Engineer: The target is biogenesis of lysosome-related organelles complex 1 subunit 7, from Trichoplax.

Target sequence: MDASKNDALERHDNLSDGIFNLLHPILERLNGKLENVRATQSLLDENILRLIVDLRELHKLQDIPIPLDSYIKKLQLAKRKISSVNTILQNSKDRLEKLHQNIATETRKKKNLT

Starting minibinder: DDDDDDEDEDEFERILRRNLRRARLIDRLVTIYEAFVAGDDDVILSTLEELSDDDPDDAAIVAELMSSIA

The two are predicted to dock like this:
Amino acid sequence: MDASKNDALERHDNLSDGIFNLLHPILERLNGKLENVRATQSLLDENILRLIVDLRELHKLQDIPIPLDSYIKKLQLAKRKISSVNTILQNSKDRLEKLHQNIATETRKKKNLT
Amino acid sequence: DDDDDDEDEDEFERILRRNLRRARLIDRLVTIYEAFVAGDDDVILSTLEELSDDDPDDAAIVAELMSSIA
């Protein structure tokens, strides 16, 4: 084993130690912010669905002579955009879970070495 | 006239646009932290450049997210 390579790995691990200790609470708060956005997405999706249902009921009663099809189409497009955002958030959630596992493993390894 | 007097952009569209920006920022922050763990400085630098090249409104959102995380 090359001693020069081993020294580089030890320096990288020492810098990573400081970064891991800083990153752990930041990643937990980042996960909380991610979940806040997902909660807003769920509320938005529910509100849009209820609005679509209400508009269709008003149209049946002929209470409002508005171009309802165009408005409902805009709301359905908004729901598709919600789904796109949820896909990004799910990918980030999966990656955050992997990061939490990696950091927990590295912390456990370094505790055993110390 | 106010800049938010766009009648085609209702409250749902405004919240959705903000959530998309937040989701994208979260995704890039996760990428930076993955690169820190992997020691991949090229990914760190390229992702930071994307953040600095983004909309000035994103800079305020980034500052808010970083303040809340730290």

Analyst: Every structure and binding outcome here comes from computation rather than experiment.

Engineer: In the binder's first helix, Arg22 rests against target Val37, while binder Leu25 and Met66 make no lasting contact. Does R22Q/L25A/M66V weaken binding?

Analyst: No, it is predicted to strengthen it, and this becomes the best design so far. Gln22 still meets Val37. Binder Phe12 trades target Leu51 for Ala78, and binder Glu13 loses its salt bridge to target Lys81. These contacts don't explain the gain.

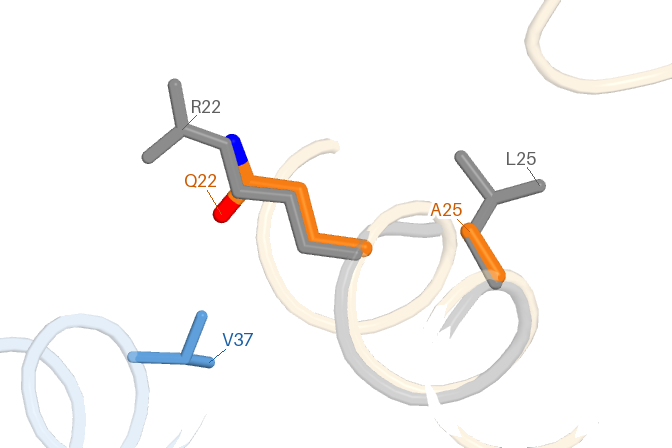
R22Q and L25A near target Val37, with old side chains gray, new ones orange and target residues blue. In every panel, a dashed line is a polar contact in that particular model; the description keeps to bonds found in a majority of the models.

Engineer: Binder Ile69, in the third helix, touches target Leu22. How would binding shift with I69L?

Analyst: It would probably stay about the same, so Ile69 remains. Leu69 makes no steady contact, suggesting that the one with Leu22 contributes little.

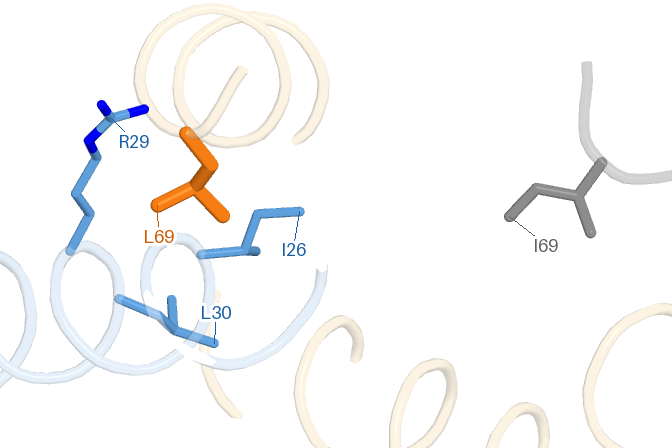
I69L with target Ile26, Arg29 and Leu30, the old binder overlaid on the new pose.

Engineer: Binder Leu16 lies against target Ala78, Lys81 and Ile82, and binder Ala23 against Ile88 and Leu89. Binder Asp58 has no steady partner. Does L16R/A23M/D58T leave binding unchanged?

Analyst: No, predicted binding drops sharply. The pose shifts, Arg16 sits near the like charge of Lys81, Met23 adds target Val37 and Val85, and Thr58 hydrogen-bonds to target Arg29. Repulsion or crowding may be responsible, but neither is isolated.

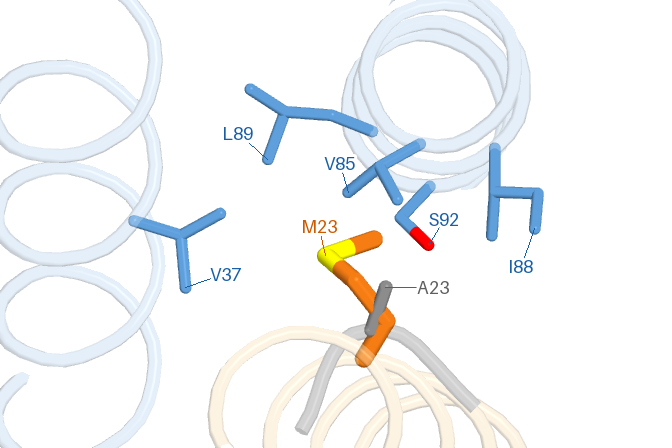
A23M among target Val37, Val85, Ile88 and Leu89.

Engineer: Binder Ile26 nestles against target Leu30, Lys33 and Leu34. Is I26L worth pursuing?

Analyst: No, it is predicted to bind worse. Leu26 keeps Lys33 and Leu34 but loses Leu30. Moving the side chain's branch point may spoil the fit, though the lost contact alone need not explain it.

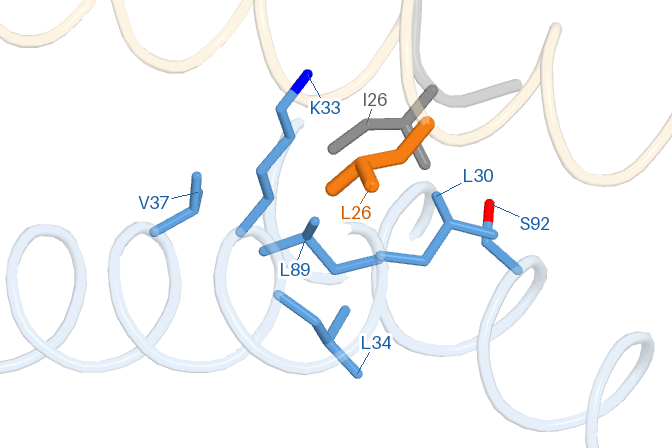
I26L beside target Leu30, Lys33 and Leu34.

Engineer: Binder Asn19 contacts target Val37, Thr40 and Gln41, binder Arg28 has no regular partner, and Ile69 touches target Leu22. Would N19R/R28P/I69V make a weaker binder?

Analyst: Yes, far weaker in the prediction, with no reliable placement on the target. Proline could disrupt the first helix, and arginine may not fit at position 19.

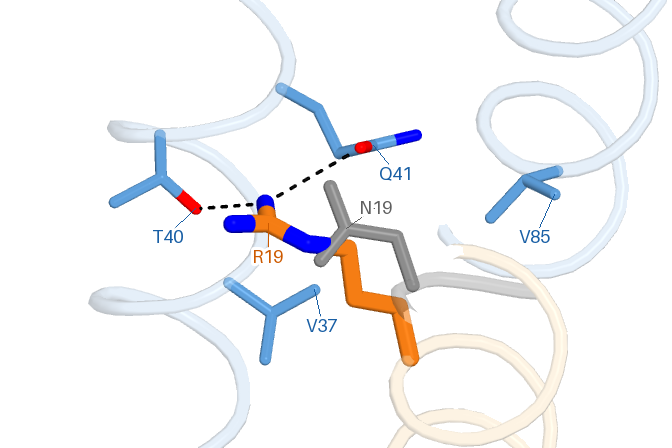
N19R near target Val37, Thr40 and Gln41.

Engineer: How would binding shift with N19K alone, at that same site?

Analyst: It would likely weaken greatly, again without a dependable pose. One replacement is enough here, which suggests that the site accommodates a long, positive side chain poorly.

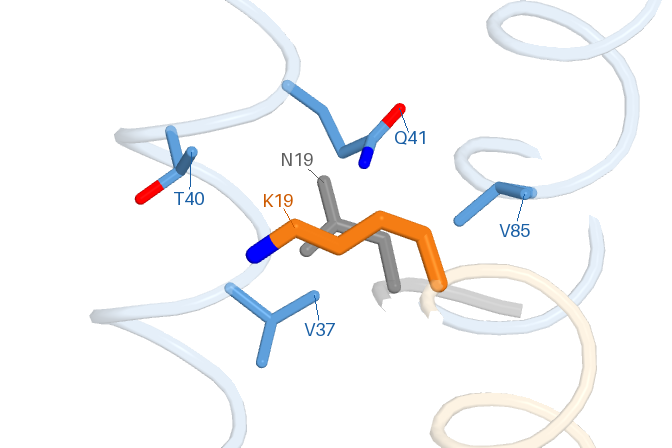
N19K near target Val37, Thr40 and Gln41.

Engineer: Binder Tyr33 covers target Leu23, Ile26, Leu27 and Leu30. Binder Phe36 grazes target Ile19 and Leu23, and binder Leu51, in the second helix, has no steady contact. Does Y33L/F36Y/L51I leave binding unchanged?

Analyst: No, predicted binding goes up, making this the best design so far. Leu33 keeps only target Ile26 and Leu30, Tyr36 settles against Ile19 and Leu23, and Ile51 stays off the interface. The smaller residue at 33 may let the ring at 36 sit closer, but no replacement can take sole credit.

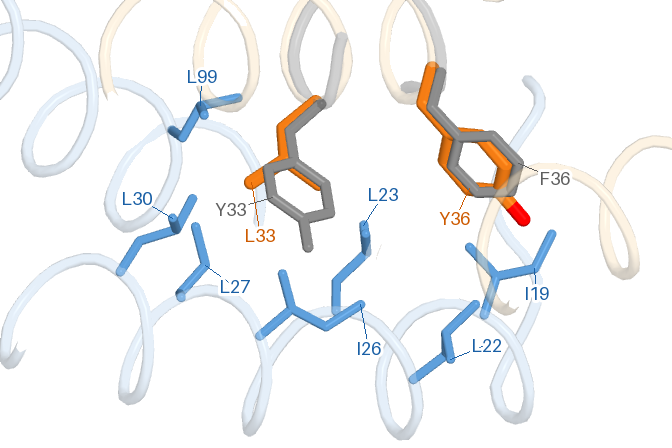
Y33L and F36Y against target Ile19, Leu23, Ile26 and Leu30.

Engineer: Binder Asn19 now also hydrogen-bonds to target Gln41. Binder Val30 sits against target Arg95 and Leu96, and binder Glu64 brushes target Leu22 and Ile26. Is N19V/V30M/E64F worth pursuing?

Analyst: No, it is expected to bind far worse. Val19 touches target Thr40, Gln41 and Val85 without the hydrogen bond, Met30 adds target Ser92, and Phe64 finds no partner. Methionine may be too long here, though the blame could lie elsewhere.

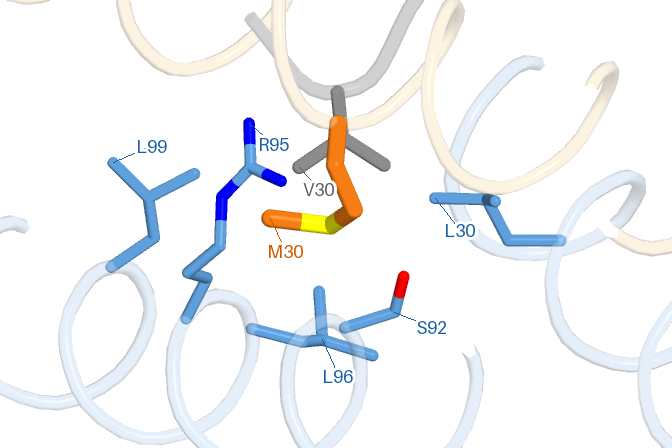
V30M beside target Ser92, Arg95 and Leu96.

Engineer: Binder Leu20 touches target Val85, Val30 meets Arg95 and Leu96, and binder Asp58 now forms a salt bridge with target Lys33. Does L20Q/V30Y/D58A weaken binding?

Analyst: Yes, severely by the prediction, and no trustworthy pose emerges. A polar residue facing Val85, a bulky ring at 30 and the removed charge could each contribute.

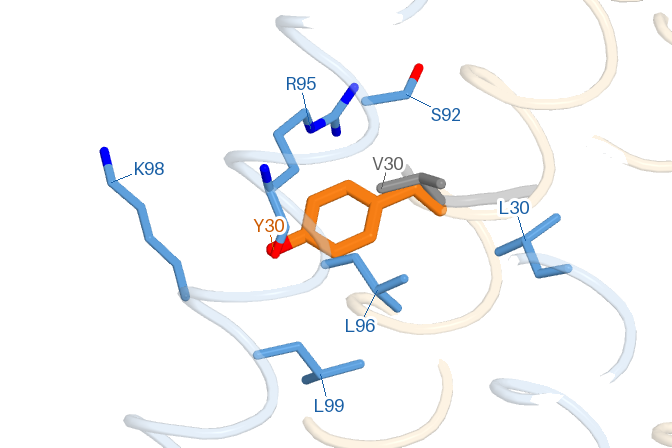
V30Y near target Ser92, Arg95, Leu96 and Leu99.

Engineer: Binder Ala23 faces target Ile88 and Leu89, Val30 faces Arg95 and Leu96, and binder Val37 touches target Leu99. How would binding shift with A23V/V30T/V37A?

Analyst: It would likely weaken. Val23 trades Leu89 for target Val85, Thr30 keeps both neighbours, and Ala37 hardly reaches Leu99, which binder Glu34 also loses. Thinner hydrophobic cover around Leu96 and Leu99 is one plausible cause.

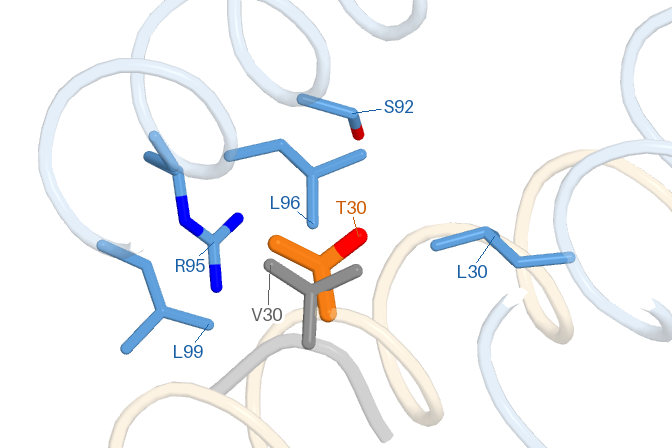
V30T beside target Arg95, Leu96 and Leu99.

Engineer: Binder Ala23 and Val30 have those same partners, and binder Asp57 skims target Arg29 and Lys33. Does A23Y/V30L/D57S leave binding unchanged?

Analyst: No, computed binding falls steeply. The pose moves, Tyr23 keeps only Ile88, Leu30 adds target Leu30 and Ser92, and Ser57 hydrogen-bonds to Arg29. The larger side chains may push the first helix out of place.

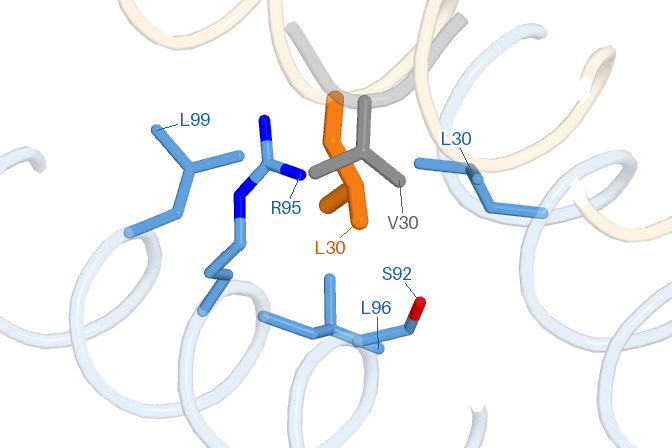
V30L among target Leu30, Ser92, Arg95 and Leu96.

Engineer: Binder Glu34 lies against target Arg95 and Leu99, with a salt bridge to the arginine. Binder Tyr36 covers target Ile19 and Leu23, and binder Leu65 touches target Ile26. Is E34D/Y36W/L65F worth pursuing?

Analyst: No, modelled binding is worse. The shorter Asp34 keeps the salt bridge and Leu99 but no longer lies along Arg95. Trp36 trades Ile19 for target Leu22, and Phe65 still meets Ile26. Shape may therefore matter even when charge and aromatic character are preserved.

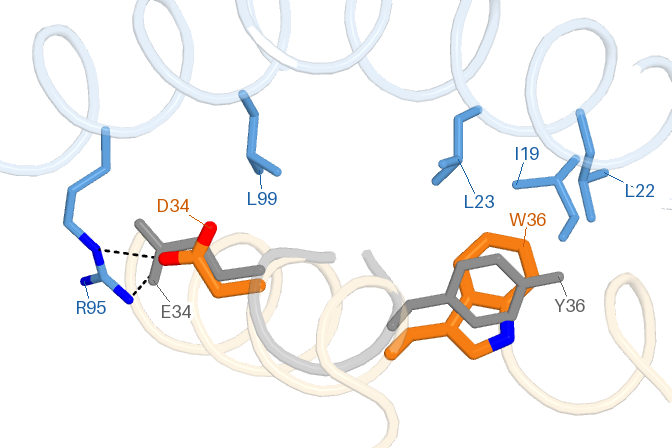
Y36W and E34D with target Ile19, Leu22, Leu23, Arg95 and Leu99.

Engineer: Binder Leu16 contacts target Leu44, Ala78, Lys81 and Ile82. Binder Asp27 forms a salt bridge with Arg95, which Val30 touches along with Leu96. Would L16E/D27Q/V30W make a weaker binder?

Analyst: Yes, a much weaker one is predicted. Glu16 keeps Lys81 and hydrogen-bonds to Ile82's backbone, Gln27 gives up the salt bridge and touches target Ile88, and Trp30 spreads to target Leu30, Ser92 and Leu99. The added contacts may not offset a lost ion pair and a charge in a largely nonpolar patch.

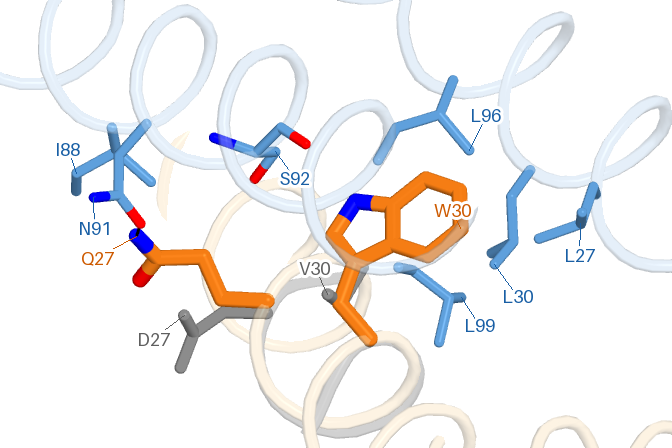
V30W and D27Q near target Leu30, Ile88, Ser92, Leu96 and Leu99.

Engineer: Binder Ile15 lightly touches target Thr40 and Leu44, Leu16 fills the patch just described, and Asn19 meets Val37 and Thr40 while hydrogen-bonding to Gln41. How would binding shift with I15E/L16Q/N19A?

Analyst: It would probably change little, so the mutant is not kept. Glu15 and Ala19 make only glancing contacts, while Gln16 takes over the hydrogen bond to Gln41. The backbones of binder Ile69 and Ala70 also bond to target Arg29. These gains may compensate for the lost packing.

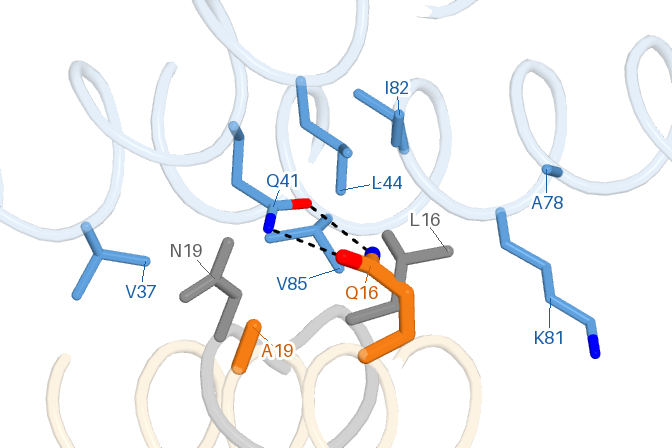
L16Q and N19A around target Val37, Gln41, Leu44 and Ile82.

Engineer: In the best design so far, binder Ile69 has no steady contact. Does I69L leave binding unchanged in this setting?

Analyst: Yes, essentially unchanged in the prediction, and Ile69 stays. Leu69 finds no partner either, and a new salt bridge between binder Glu64 and target Arg29 brings no evident benefit.

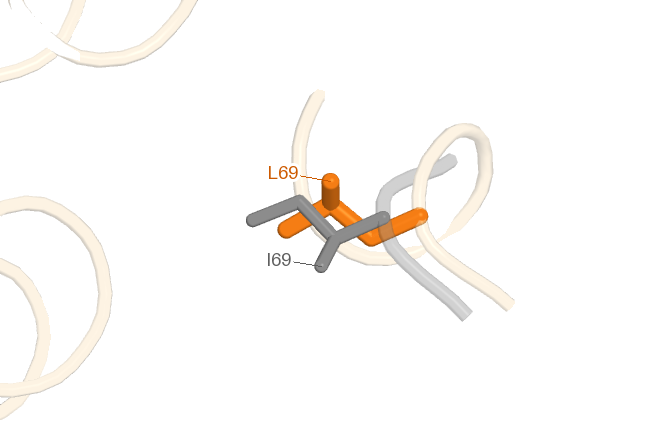
I69L, with no target residue near enough to draw.

Engineer: Binder Ile61, in the third helix, leans on target Arg29. Is I61V worth pursuing?

Analyst: Yes, it is predicted to bind better and becomes the best design so far. Val61 loses that contact, while the backbones of binder Ile69 and Ala70 hydrogen-bond to Arg29. Trimming the side chain may let the binder's end settle closer, although those bonds also appear with I15E/L16Q/N19A without a net gain.

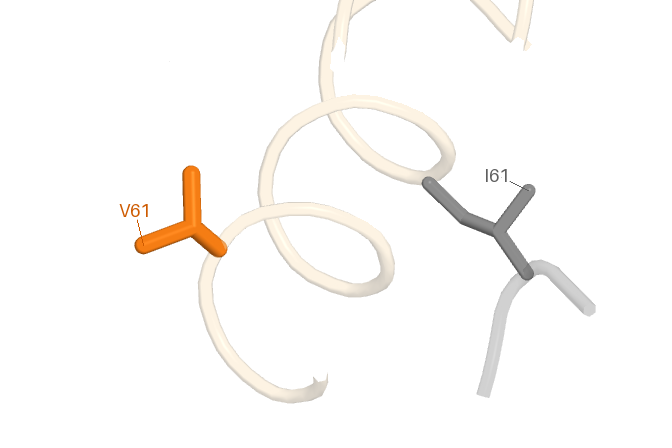
I61V, with the old binder overlaid on the new pose and no target residue near enough to draw.

Engineer: Binder Ile26 now touches target Leu30 and Leu34. Does I26M weaken binding?

Analyst: No, predicted binding is about equivalent, so Ile26 stays. Met26 touches target Lys33 and Leu34 and loses Leu30, just as leucine does, so that loss cannot by itself explain the I26L result. Flexible methionine may adapt better than leucine.

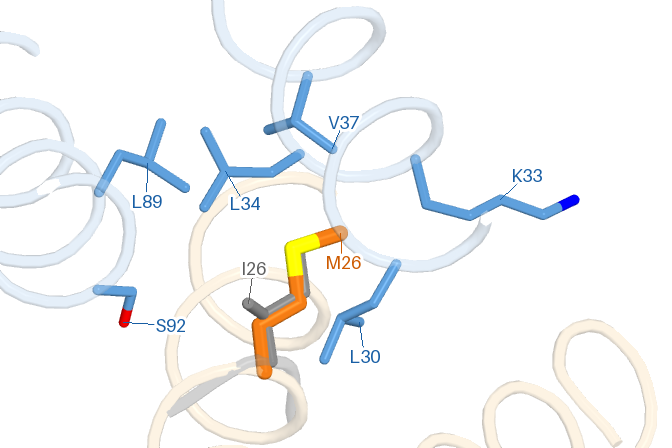
I26M beside target Leu30, Lys33 and Leu34.

Engineer: Which design is best overall?

Analyst: The one carrying R22Q/L25A/Y33L/F36Y/L51I/I61V/M66V. It is predicted to bind far better than the start, with a confidently modelled interface.

Final sequence: DDDDDDEDEDEFERILRRNLRQARAIDRLVTILEAYVAGDDDVILSTLEEISDDDPDDAAVVAELVSSIA

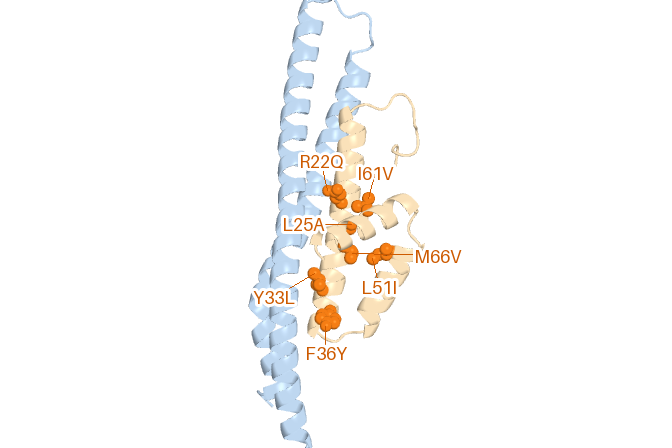
The final complex, with the target pale blue, the binder pale orange and side chains that differ from the start as orange spheres.

Engineer: What does this target want from a binder?

Analyst: The predictions favor a largely hydrophobic helix face laid along the target's helices. Binder Phe12, Leu16 and Leu20 cover target Leu44, Ile48, Ile82 and Val85. Binder Ile26, or methionine there, meets target Leu34, while binder Tyr36 and Val37 reach target Leu23 and Leu99. Compact Ala23 and Val30 appear to suit the stretch from target Ile88 to Leu96, though their alternatives all come with other replacements.

Polar contacts complete the interface. Binder Asp27 and Glu34 pair with target Arg95, and binder Asn19 hydrogen-bonds to target Gln41, a role glutamine at 16 can apparently take over. In the third helix, valine is favored over isoleucine at 61, with binder Leu65 and Ile69 against target Leu30 and the terminal backbone bonding to target Arg29.

The clearest things to avoid are lysine at binder position 19 and leucine at 26. More tentatively, the predictions disfavor charge at 16, bulk at 23 or 30, proline within the first helix, and removing or shortening the acidic side chains facing Arg95.